Engineer: The target is mouse lymphocyte antigen 6I: ERAQGLECYQCYGVPFETSCPSFTCPYPDGFCVAQEEEFIANSQRKKVKSRSCHPFCPDEIEKKFILDPNTKMNISCCQEDLCNAAVPTGG

The starting antibody Fv, with each chain numbered sequentially, is: VH: QVQLVQSGAEVKKPGSSVKVSCKASGGTFNNFVIHWVRQAPGQGLEWMGGILIISGETDYNQRFKGRVTITADESTSTAYMELSSLRSEDTAVYYCARIEYESGLGTLIAYWGQGTLVTVSS VL: DIVMTQTPLSLSVTPGQPASISCRSSQSLLYPDGKNRLHWYLQKPGQSPQLLIYFVSNRASGVPDRFSGSGSGTDFTLKISRVEAEDVGVYYCMQMVRLPFTFGQGTKLEIK

The two are predicted to dock like this:
Amino acid sequence: ERAQGLECYQCYGVPFETSCPSFTCPYPDGFCVAQEEEFIANSQRKKVKSRSCHPFCPDEIEKKFILDPNTKMNISCCQEDLCNAAVPTGG
Amino acid sequence: QVQLVQSGAEVKKPGSSVKVSCKASGGTFNNFVIHWVRQAPGQGLEWMGGILIISGETDYNQRFKGRVTITADESTSTAYMELSSLRSEDTAVYYCARIEYESGLGTLIAYWGQGTLVTVSS
Amino acid sequence: DIVMTQTPLSLSVTPGQPASISCRSSQSLLYPDGKNRLHWYLQKPGQSPQLLIYFVSNRASGVPDRFSGSGSGTDFTLKISRVEAEDVGVYYCMQMVRLPFTFGQGTKLEIK
């Protein structure tokens, strides 16, 4: 159906304002991923974002075994070109 | 000082069950994930499952097909792993292990119990 | 499941010489946050495993600086710059990027 692979934004742990470049996902049937992370360390609130392409989409239970429970973390996945510009809000 | 002390060695018959305990001391019990890992004689390490202490949520390696039940008792700072329908290939040392949080990186398995030998023989 | 493959499975080293252990994964260990969740453990004879290196290259508390880790994606390496008698045991790599978590087969290090 597509002549080339899925296009996703890519950046890791950058400020929310940062524009992220795009790239072609190397994984067949891969996912564009949007991750946003907020944590508090010594009364200081930190917010960063990551955009990537991944061969699978992490589920909710799996994330709880992998990630720090003191970190607010939102991860969303999608399979359309450049769909990982932002993490969908509230629903 | 974090310590994990496990119950003693057990000899079991095929088809029975075993329940291994893991008592945590030093530090807080309810803020951690406890993992269970086994090692057959002369073999490598195999993750069996884990429990998030504060919520009680668990996940298991599907190769055990529901034979493993992991629980915790916060009042005694003790986690338990029960393996049912024992087979001779379940003969192994069973370890409990606790995660540590590393700021800026995430979680990792950092502390291990002394291990509990379970021998399954007729 | 992510398959973790270690090479060599056995290593005999003259004291004072370097050693290198390779760990390859069947899938990338790069998590969506940009971190490779690959850890190394040492199991000394008769002991429980102990954390050696975490998140590819960070030494656990008390681990001598002759131990170092490197790599990314699917290829990772543990190096010991000068092997000492206390380094004998079995080294395992472990991925914590996808359930079930999995270990390499282990590399047994012996003194020649």

Analyst: All structures and binding outcomes here are computed predictions, not measurements.

Engineer: With H: and L: marking the antibody's heavy and light chains, and target residues unprefixed, the first step is L:p.Gly34Ser/L:p.Val97Leu. What happens?

Analyst: Predicted binding is reduced, so the starting design remains the current lead. Originally, L:Gly34 in CDR-L1 grazes Tyr12, and L:Val97 in CDR-L3 grazes Phe56, Glu62 and Ile66. The variant cannot be placed reliably on the target, so contacts cannot show which replacement is responsible.

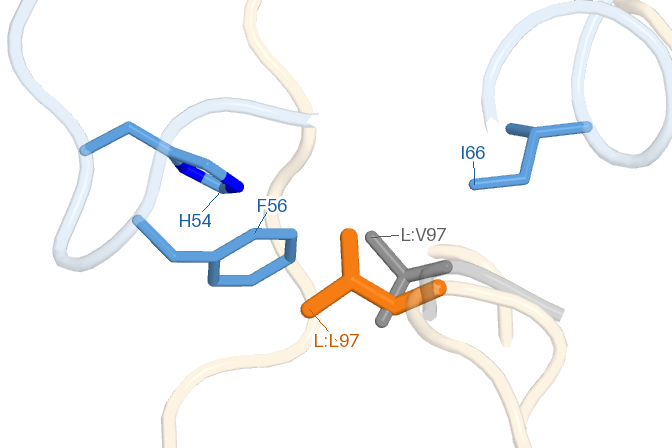
L:p.Val97Leu with His54, Phe56 and Ile66, showing the old side chain in gray, the new one in orange and target residues in blue. The close-ups each come from a single predicted structure, whose polar contacts are dashed; the discussion ignores those that don't recur across predictions.

Engineer: What about L:p.Met96Tyr/L:p.Val97Ile, both in CDR-L3?

Analyst: Predicted binding is essentially unchanged, and neither is kept. Where L:Met96 only brushes Ile66, tyrosine packs against it and hydrogen-bonds to the Phe65 backbone. L:Ile97 stays peripheral. Packing is lost elsewhere, including that of L:Phe101 on Phe65, which may offset the gain.

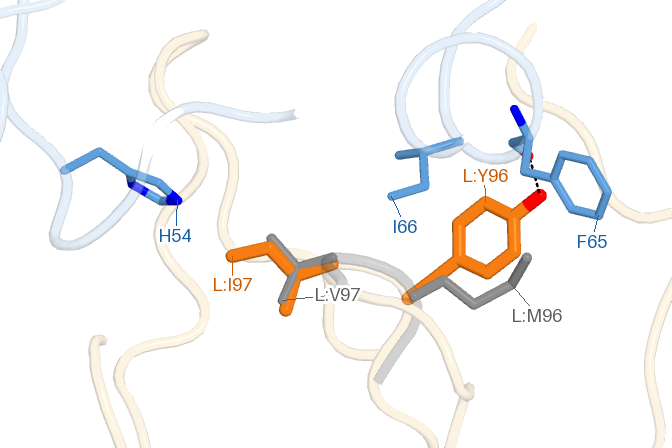
L:p.Met96Tyr/L:p.Val97Ile with target His54, Phe65 and Ile66.

Engineer: How does L:p.Pro32Phe/L:p.Val97Leu fare?

Analyst: It ranks slightly better and becomes the current lead. In CDR-L1, L:Pro32 rests on Val33 and His54. Phenylalanine keeps both, reaches Gln35, Pro58 and Ile75, and hydrogen-bonds through its backbone to Ser52. A broad ring plausibly covers this largely strand-built surface more fully. However, L:Leu97 now packs against Phe56 and the heavy chain also gains contacts, so the credit cannot be assigned.

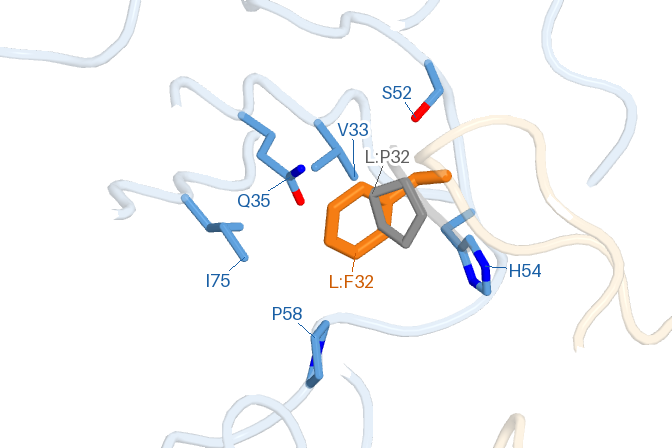
L:p.Pro32Phe with target Val33, Gln35, Ser52, His54, Pro58 and Ile75.

Engineer: And H:p.Asn31Leu on that background?

Analyst: It is expected to hurt, and is dropped. H:Asn31 in CDR-H1 makes a backbone hydrogen bond to Asn70, whereas leucine merely skims Pro69. Neighbouring H:Asn30 loses Asn70 too. Since the lost bond uses the binder's backbone, the hydrophobic side chain may act by shifting the loop.

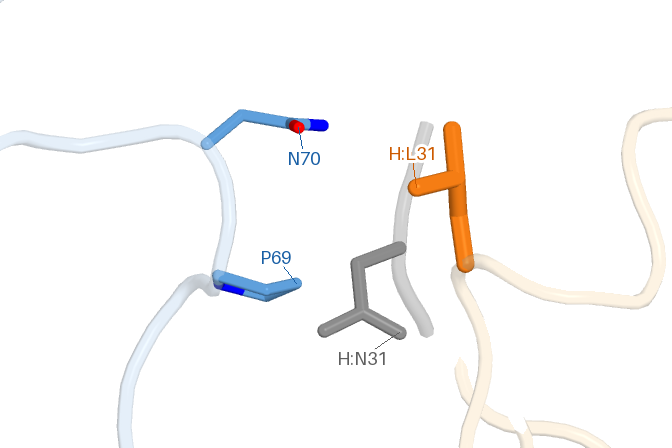
H:p.Asn31Leu with target Pro69 and Asn70.

Engineer: What does L:p.Leu97Ile do?

Analyst: Predicted binding is improved, making this the current lead. The side chain's packing moves from Phe56 to His54. Isoleucine is the same size as leucine but branches nearer the backbone, so shape may be what matters, though trading one contact for another does not fully explain the gain.

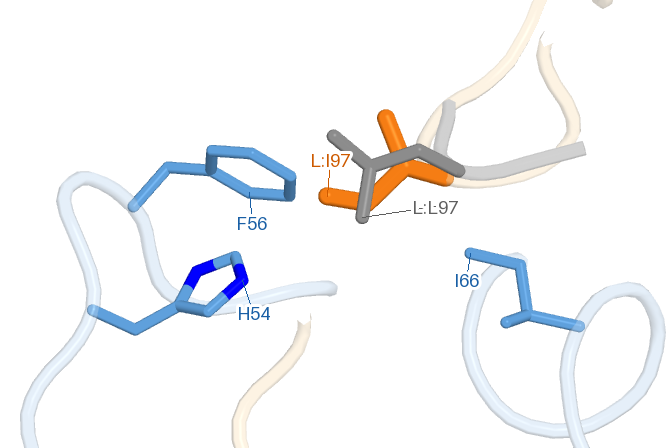
L:p.Leu97Ile with target His54, Phe56 and Ile66.

Engineer: Next is H:p.Tyr101Lys/L:p.Phe32Ile.

Analyst: That ranks worse and is set aside. In CDR-H3, H:Tyr101 lies against Leu67 and Asp68; lysine gives up Leu67 but forms a salt bridge with Asp68. L:Ile32 holds Val33, His54 and Pro58 while losing Gln35, Leu67, Ile75 and the Ser52 bond. The new charge pair may be too little to repay the lost aromatic packing at the two sites.

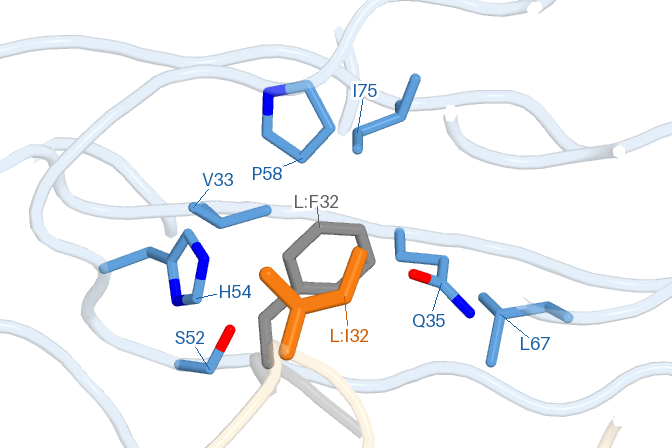
L:p.Phe32Ile with target Val33, Gln35, Ser52, His54, Pro58, Leu67 and Ile75.

Engineer: How about H:p.Thr58Met/L:p.Phe32Met?

Analyst: The pair is expected to reduce affinity, so the current lead stands. Either residue at H:58, in CDR-H2, only brushes Ile61 and Phe65. L:Met32 retains Val33, His54, Pro58 and Ile75, but not Gln35, Leu67 or the Ser52 bond. A flexible chain may fill this site less well than a flat ring, although its effect is not isolated.

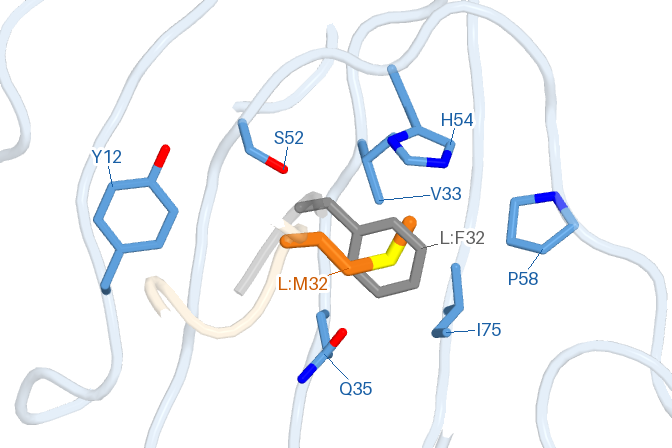
L:p.Phe32Met with target Tyr12, Val33, Gln35, Ser52, His54, Pro58 and Ile75.

Engineer: What comes of H:p.Ile51Tyr/H:p.Asp59Phe in CDR-H2?

Analyst: It ranks about the same and is not carried forward. H:Tyr51 is as marginal to Phe65 as the isoleucine, and H:Phe59 packs against Phe65 as the aspartate already does. The added rings find no new partners.

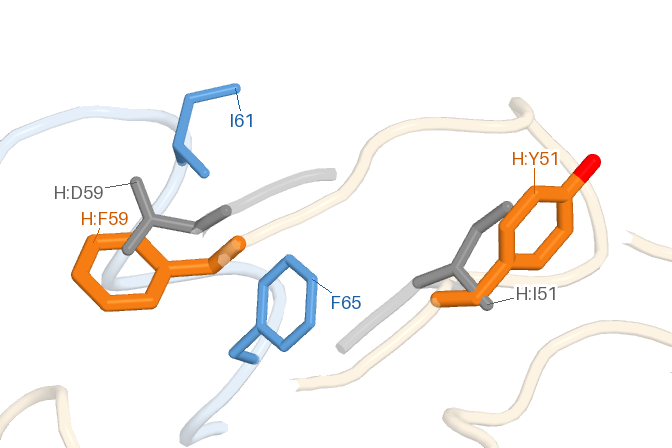
H:p.Ile51Tyr/H:p.Asp59Phe with target Ile61 and Phe65.

Engineer: And L:p.Tyr31Phe/L:p.Phe101Tyr?

Analyst: This is expected to enhance affinity, and both replacements enter the current lead. In CDR-L1, L:Phe31 keeps the hydrophobic Ile66 and Leu67 while letting go of His54. In CDR-L3, L:Tyr101 keeps Ile66 and exchanges packing on Phe65 for a hydrogen bond to its backbone. A hydroxyl may be more useful beside that helix backbone than among nonpolar side chains, but the two effects are not separated.

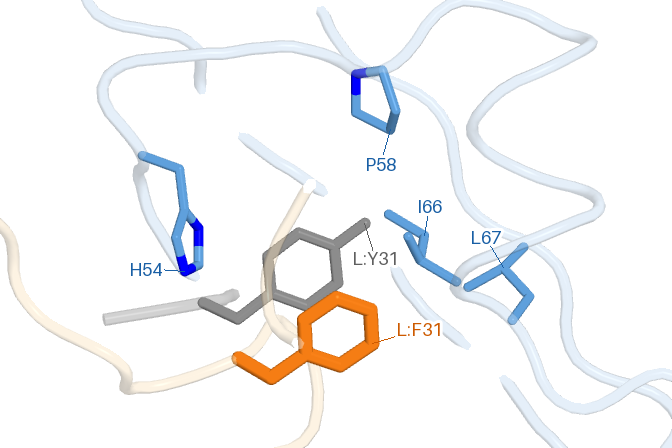
L:p.Tyr31Phe with target His54, Pro58, Ile66 and Leu67.

Engineer: What follows from H:p.Ile54Gly/H:p.Ser55Asp?

Analyst: Predicted binding is about unchanged, so the current lead stays. Neither original CDR-H2 residue touches the target consistently, nor does the new glycine. H:Asp55 packs against Lys64 and forms a salt bridge with it. That lysine already pairs with H:Glu57, so a second acid may add little.

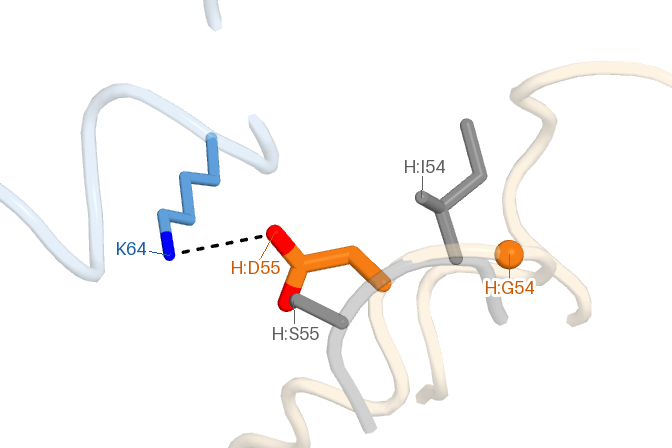
H:p.Ile54Gly/H:p.Ser55Asp with target Lys64.

Engineer: How does L:p.Phe32Thr/L:p.Gly34Lys compare?

Analyst: It ranks far worse and is discarded. In the current lead, L:Phe32 spans Val33, Gln35, His54, Phe56, Pro58 and Ile75, and L:Gly34 just reaches Tyr12. The variant has no dependable modelled placement. Threonine may be too small for that patch, or lysine may not fit where glycine does.

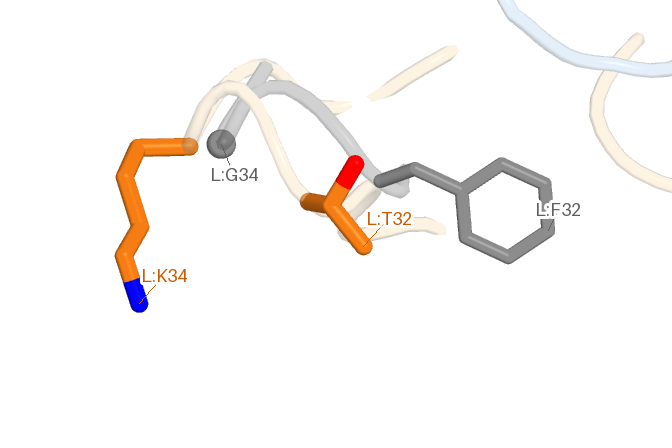
L:p.Phe32Thr/L:p.Gly34Lys, with the previous binder superimposed on the new pose.

Engineer: What about H:p.Gly106Asn?

Analyst: It is expected neither to help nor to hurt, and is not kept. This CDR-H3 position makes no lasting target contact as glycine or asparagine, which probably explains its tolerance.

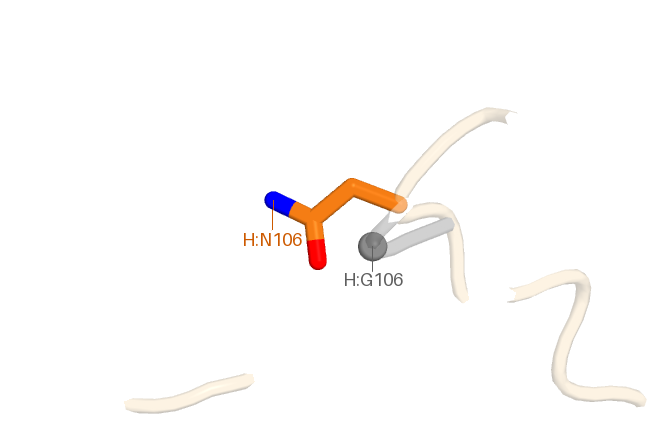
A close view of H:p.Gly106Asn.

Engineer: And H:p.Val33Ile in CDR-H1?

Analyst: The ranking hardly moves, so valine stays. Isoleucine preserves the packing on Phe65 and extends to Pro69. Other contacts come and go, including a lost bond between H:Ser103 and Glu37, and the extra carbon brings no clear net benefit.

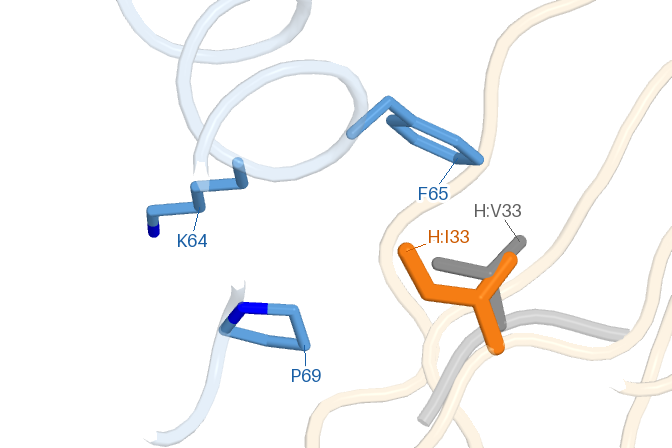
H:p.Val33Ile with target Lys64, Phe65 and Pro69.

Engineer: The next step is H:p.Glu57Tyr/L:p.Gly34Phe.

Analyst: Predicted binding is greatly reduced, and the current lead holds. H:Tyr57 packs against Ile61 and Lys64 but cannot reproduce glutamate's salt bridge to Lys64. L:Phe34 makes fuller contact with Tyr12 than glycine does, while nearby L:Phe32 loses Gln35 and Phe56. The missing charge, a disturbed CDR-L1 or both could outweigh the added packing.

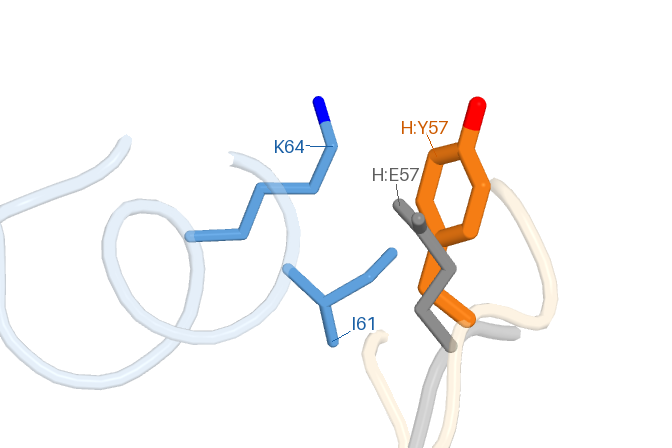
H:p.Glu57Tyr with target Ile61 and Lys64.

Engineer: What happens with H:p.Glu57Tyr/L:p.Phe32Ser?

Analyst: It is expected to hurt badly, and neither replacement is kept. The predicted arrangement is too uncertain to read new contacts from. Chemically, the pair removes both the acid facing Lys64 and the ring covering the His54 patch, so it may weaken two separate anchors.

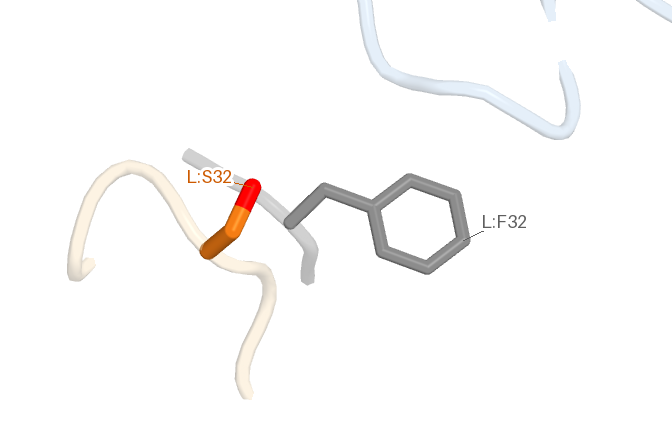
L:p.Phe32Ser, with the previous binder overlaid on the new pose.

Engineer: How does L:p.Leu99Ala do?

Analyst: It is expected to reduce affinity sharply, so leucine remains. In CDR-L3, L:Leu99 packs against Glu62 and Phe65 on the target helix and makes a backbone hydrogen bond to Glu62. Alanine retains only a glancing touch of Glu62. This single replacement suggests that leucine's bulk both covers the helix and holds the backbone in position to bond.

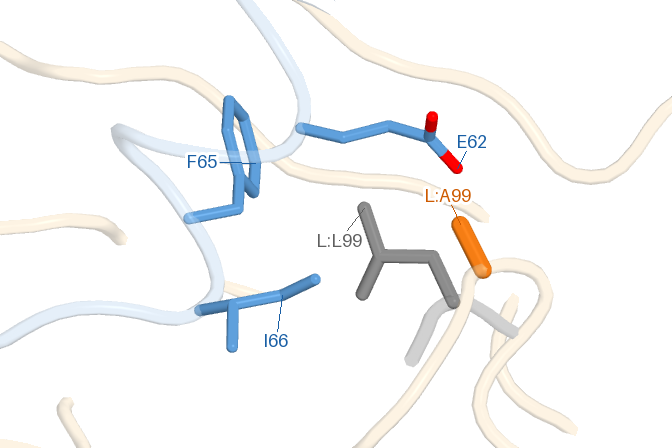
L:p.Leu99Ala with target Glu62, Phe65 and Ile66.

Engineer: And L:p.Tyr101Met?

Analyst: It ranks worse, and tyrosine is retained. The hydrogen bond to the Phe65 backbone and the packing on Ile66 both vanish, leaving methionine without a stable partner. That supports a role for tyrosine here, without distinguishing its ring from its hydroxyl.

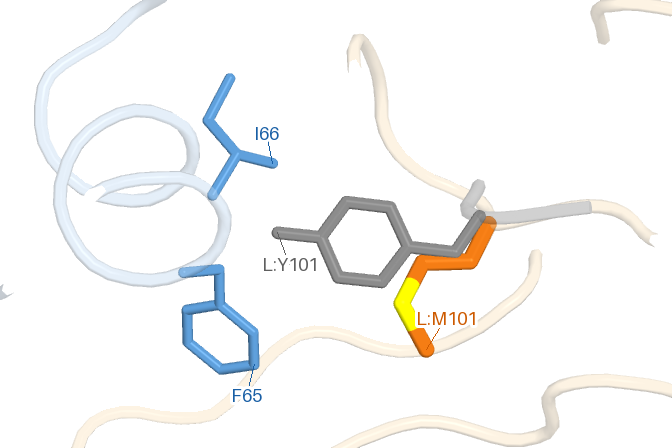
L:p.Tyr101Met with target Phe65 and Ile66.

Engineer: What about H:p.Leu108Ala/L:p.Phe32Pro?

Analyst: Predicted binding is strongly reduced, and the pair is dropped. No trustworthy complex emerges. Returning to proline removes the broad L:Phe32 ring, a plausible cause. H:Leu108 in CDR-H3 has no persistent target contact, but it could support its own loop, so it cannot be ruled out.

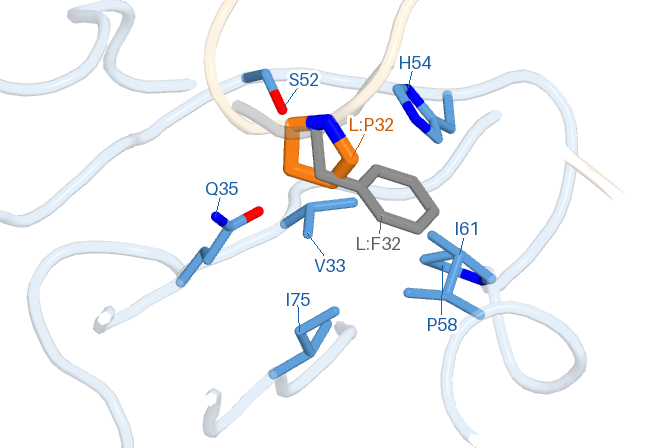
L:p.Phe32Pro with target Val33, Gln35, Ser52, His54, Pro58, Ile61 and Ile75.

Engineer: Which design ranks best overall?

Analyst: The one carrying L:p.Tyr31Phe/L:p.Pro32Phe/L:p.Val97Ile/L:p.Phe101Tyr, with the heavy chain unaltered. It ranks far better than the start, and its interface is predicted with confidence: VH: QVQLVQSGAEVKKPGSSVKVSCKASGGTFNNFVIHWVRQAPGQGLEWMGGILIISGETDYNQRFKGRVTITADESTSTAYMELSSLRSEDTAVYYCARIEYESGLGTLIAYWGQGTLVTVSS VL: DIVMTQTPLSLSVTPGQPASISCRSSQSLLFFDGKNRLHWYLQKPGQSPQLLIYFVSNRASGVPDRFSGSGSGTDFTLKISRVEAEDVGVYYCMQMIRLPYTFGQGTKLEIK

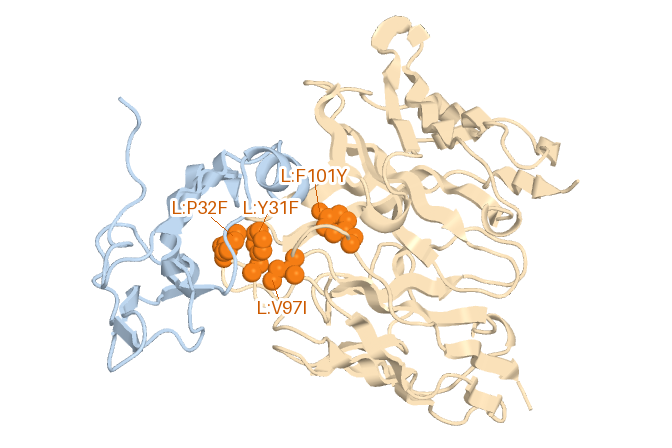
The whole final complex, with the target pale blue, the binder pale orange and side chains that differ from the start as orange spheres.

Engineer: What does this target want from a binder?

Analyst: The predictions favor a close fit on two neighbouring surfaces. On the helix from Ile61 to Ile66, they favor leucine's bulk at L:99 and a tyrosine at L:101 that both packs and bonds to the backbone. L:Phe31 covers Ile66 and adjacent Leu67, and H:Val33 and H:Asp59 meet Phe65. Complementary charges flank this packing, with H:Glu57 facing Lys64 and L:Arg98 facing Glu62.

On the patch formed by Val33, Gln35, His54, Phe56, Pro58 and Ile75, they favor a large aromatic at L:32. Every design that gives up this phenylalanine ranks worse, though each carries a second replacement. At L:97, beside His54 and Phe56, isoleucine is preferred to leucine.

The predictions argue against shrinking L:Leu99 to alanine, putting methionine at L:101 or putting leucine at H:31. They also suggest keeping L:Gly34 and H:Glu57, although that evidence comes only from paired replacements. Extra heavy-chain bulk near Phe65 and a second acid near Lys64 bring no evident gain, so the predictions favor adding contacts only where the existing packing, backbone bonds and charge pairs largely survive.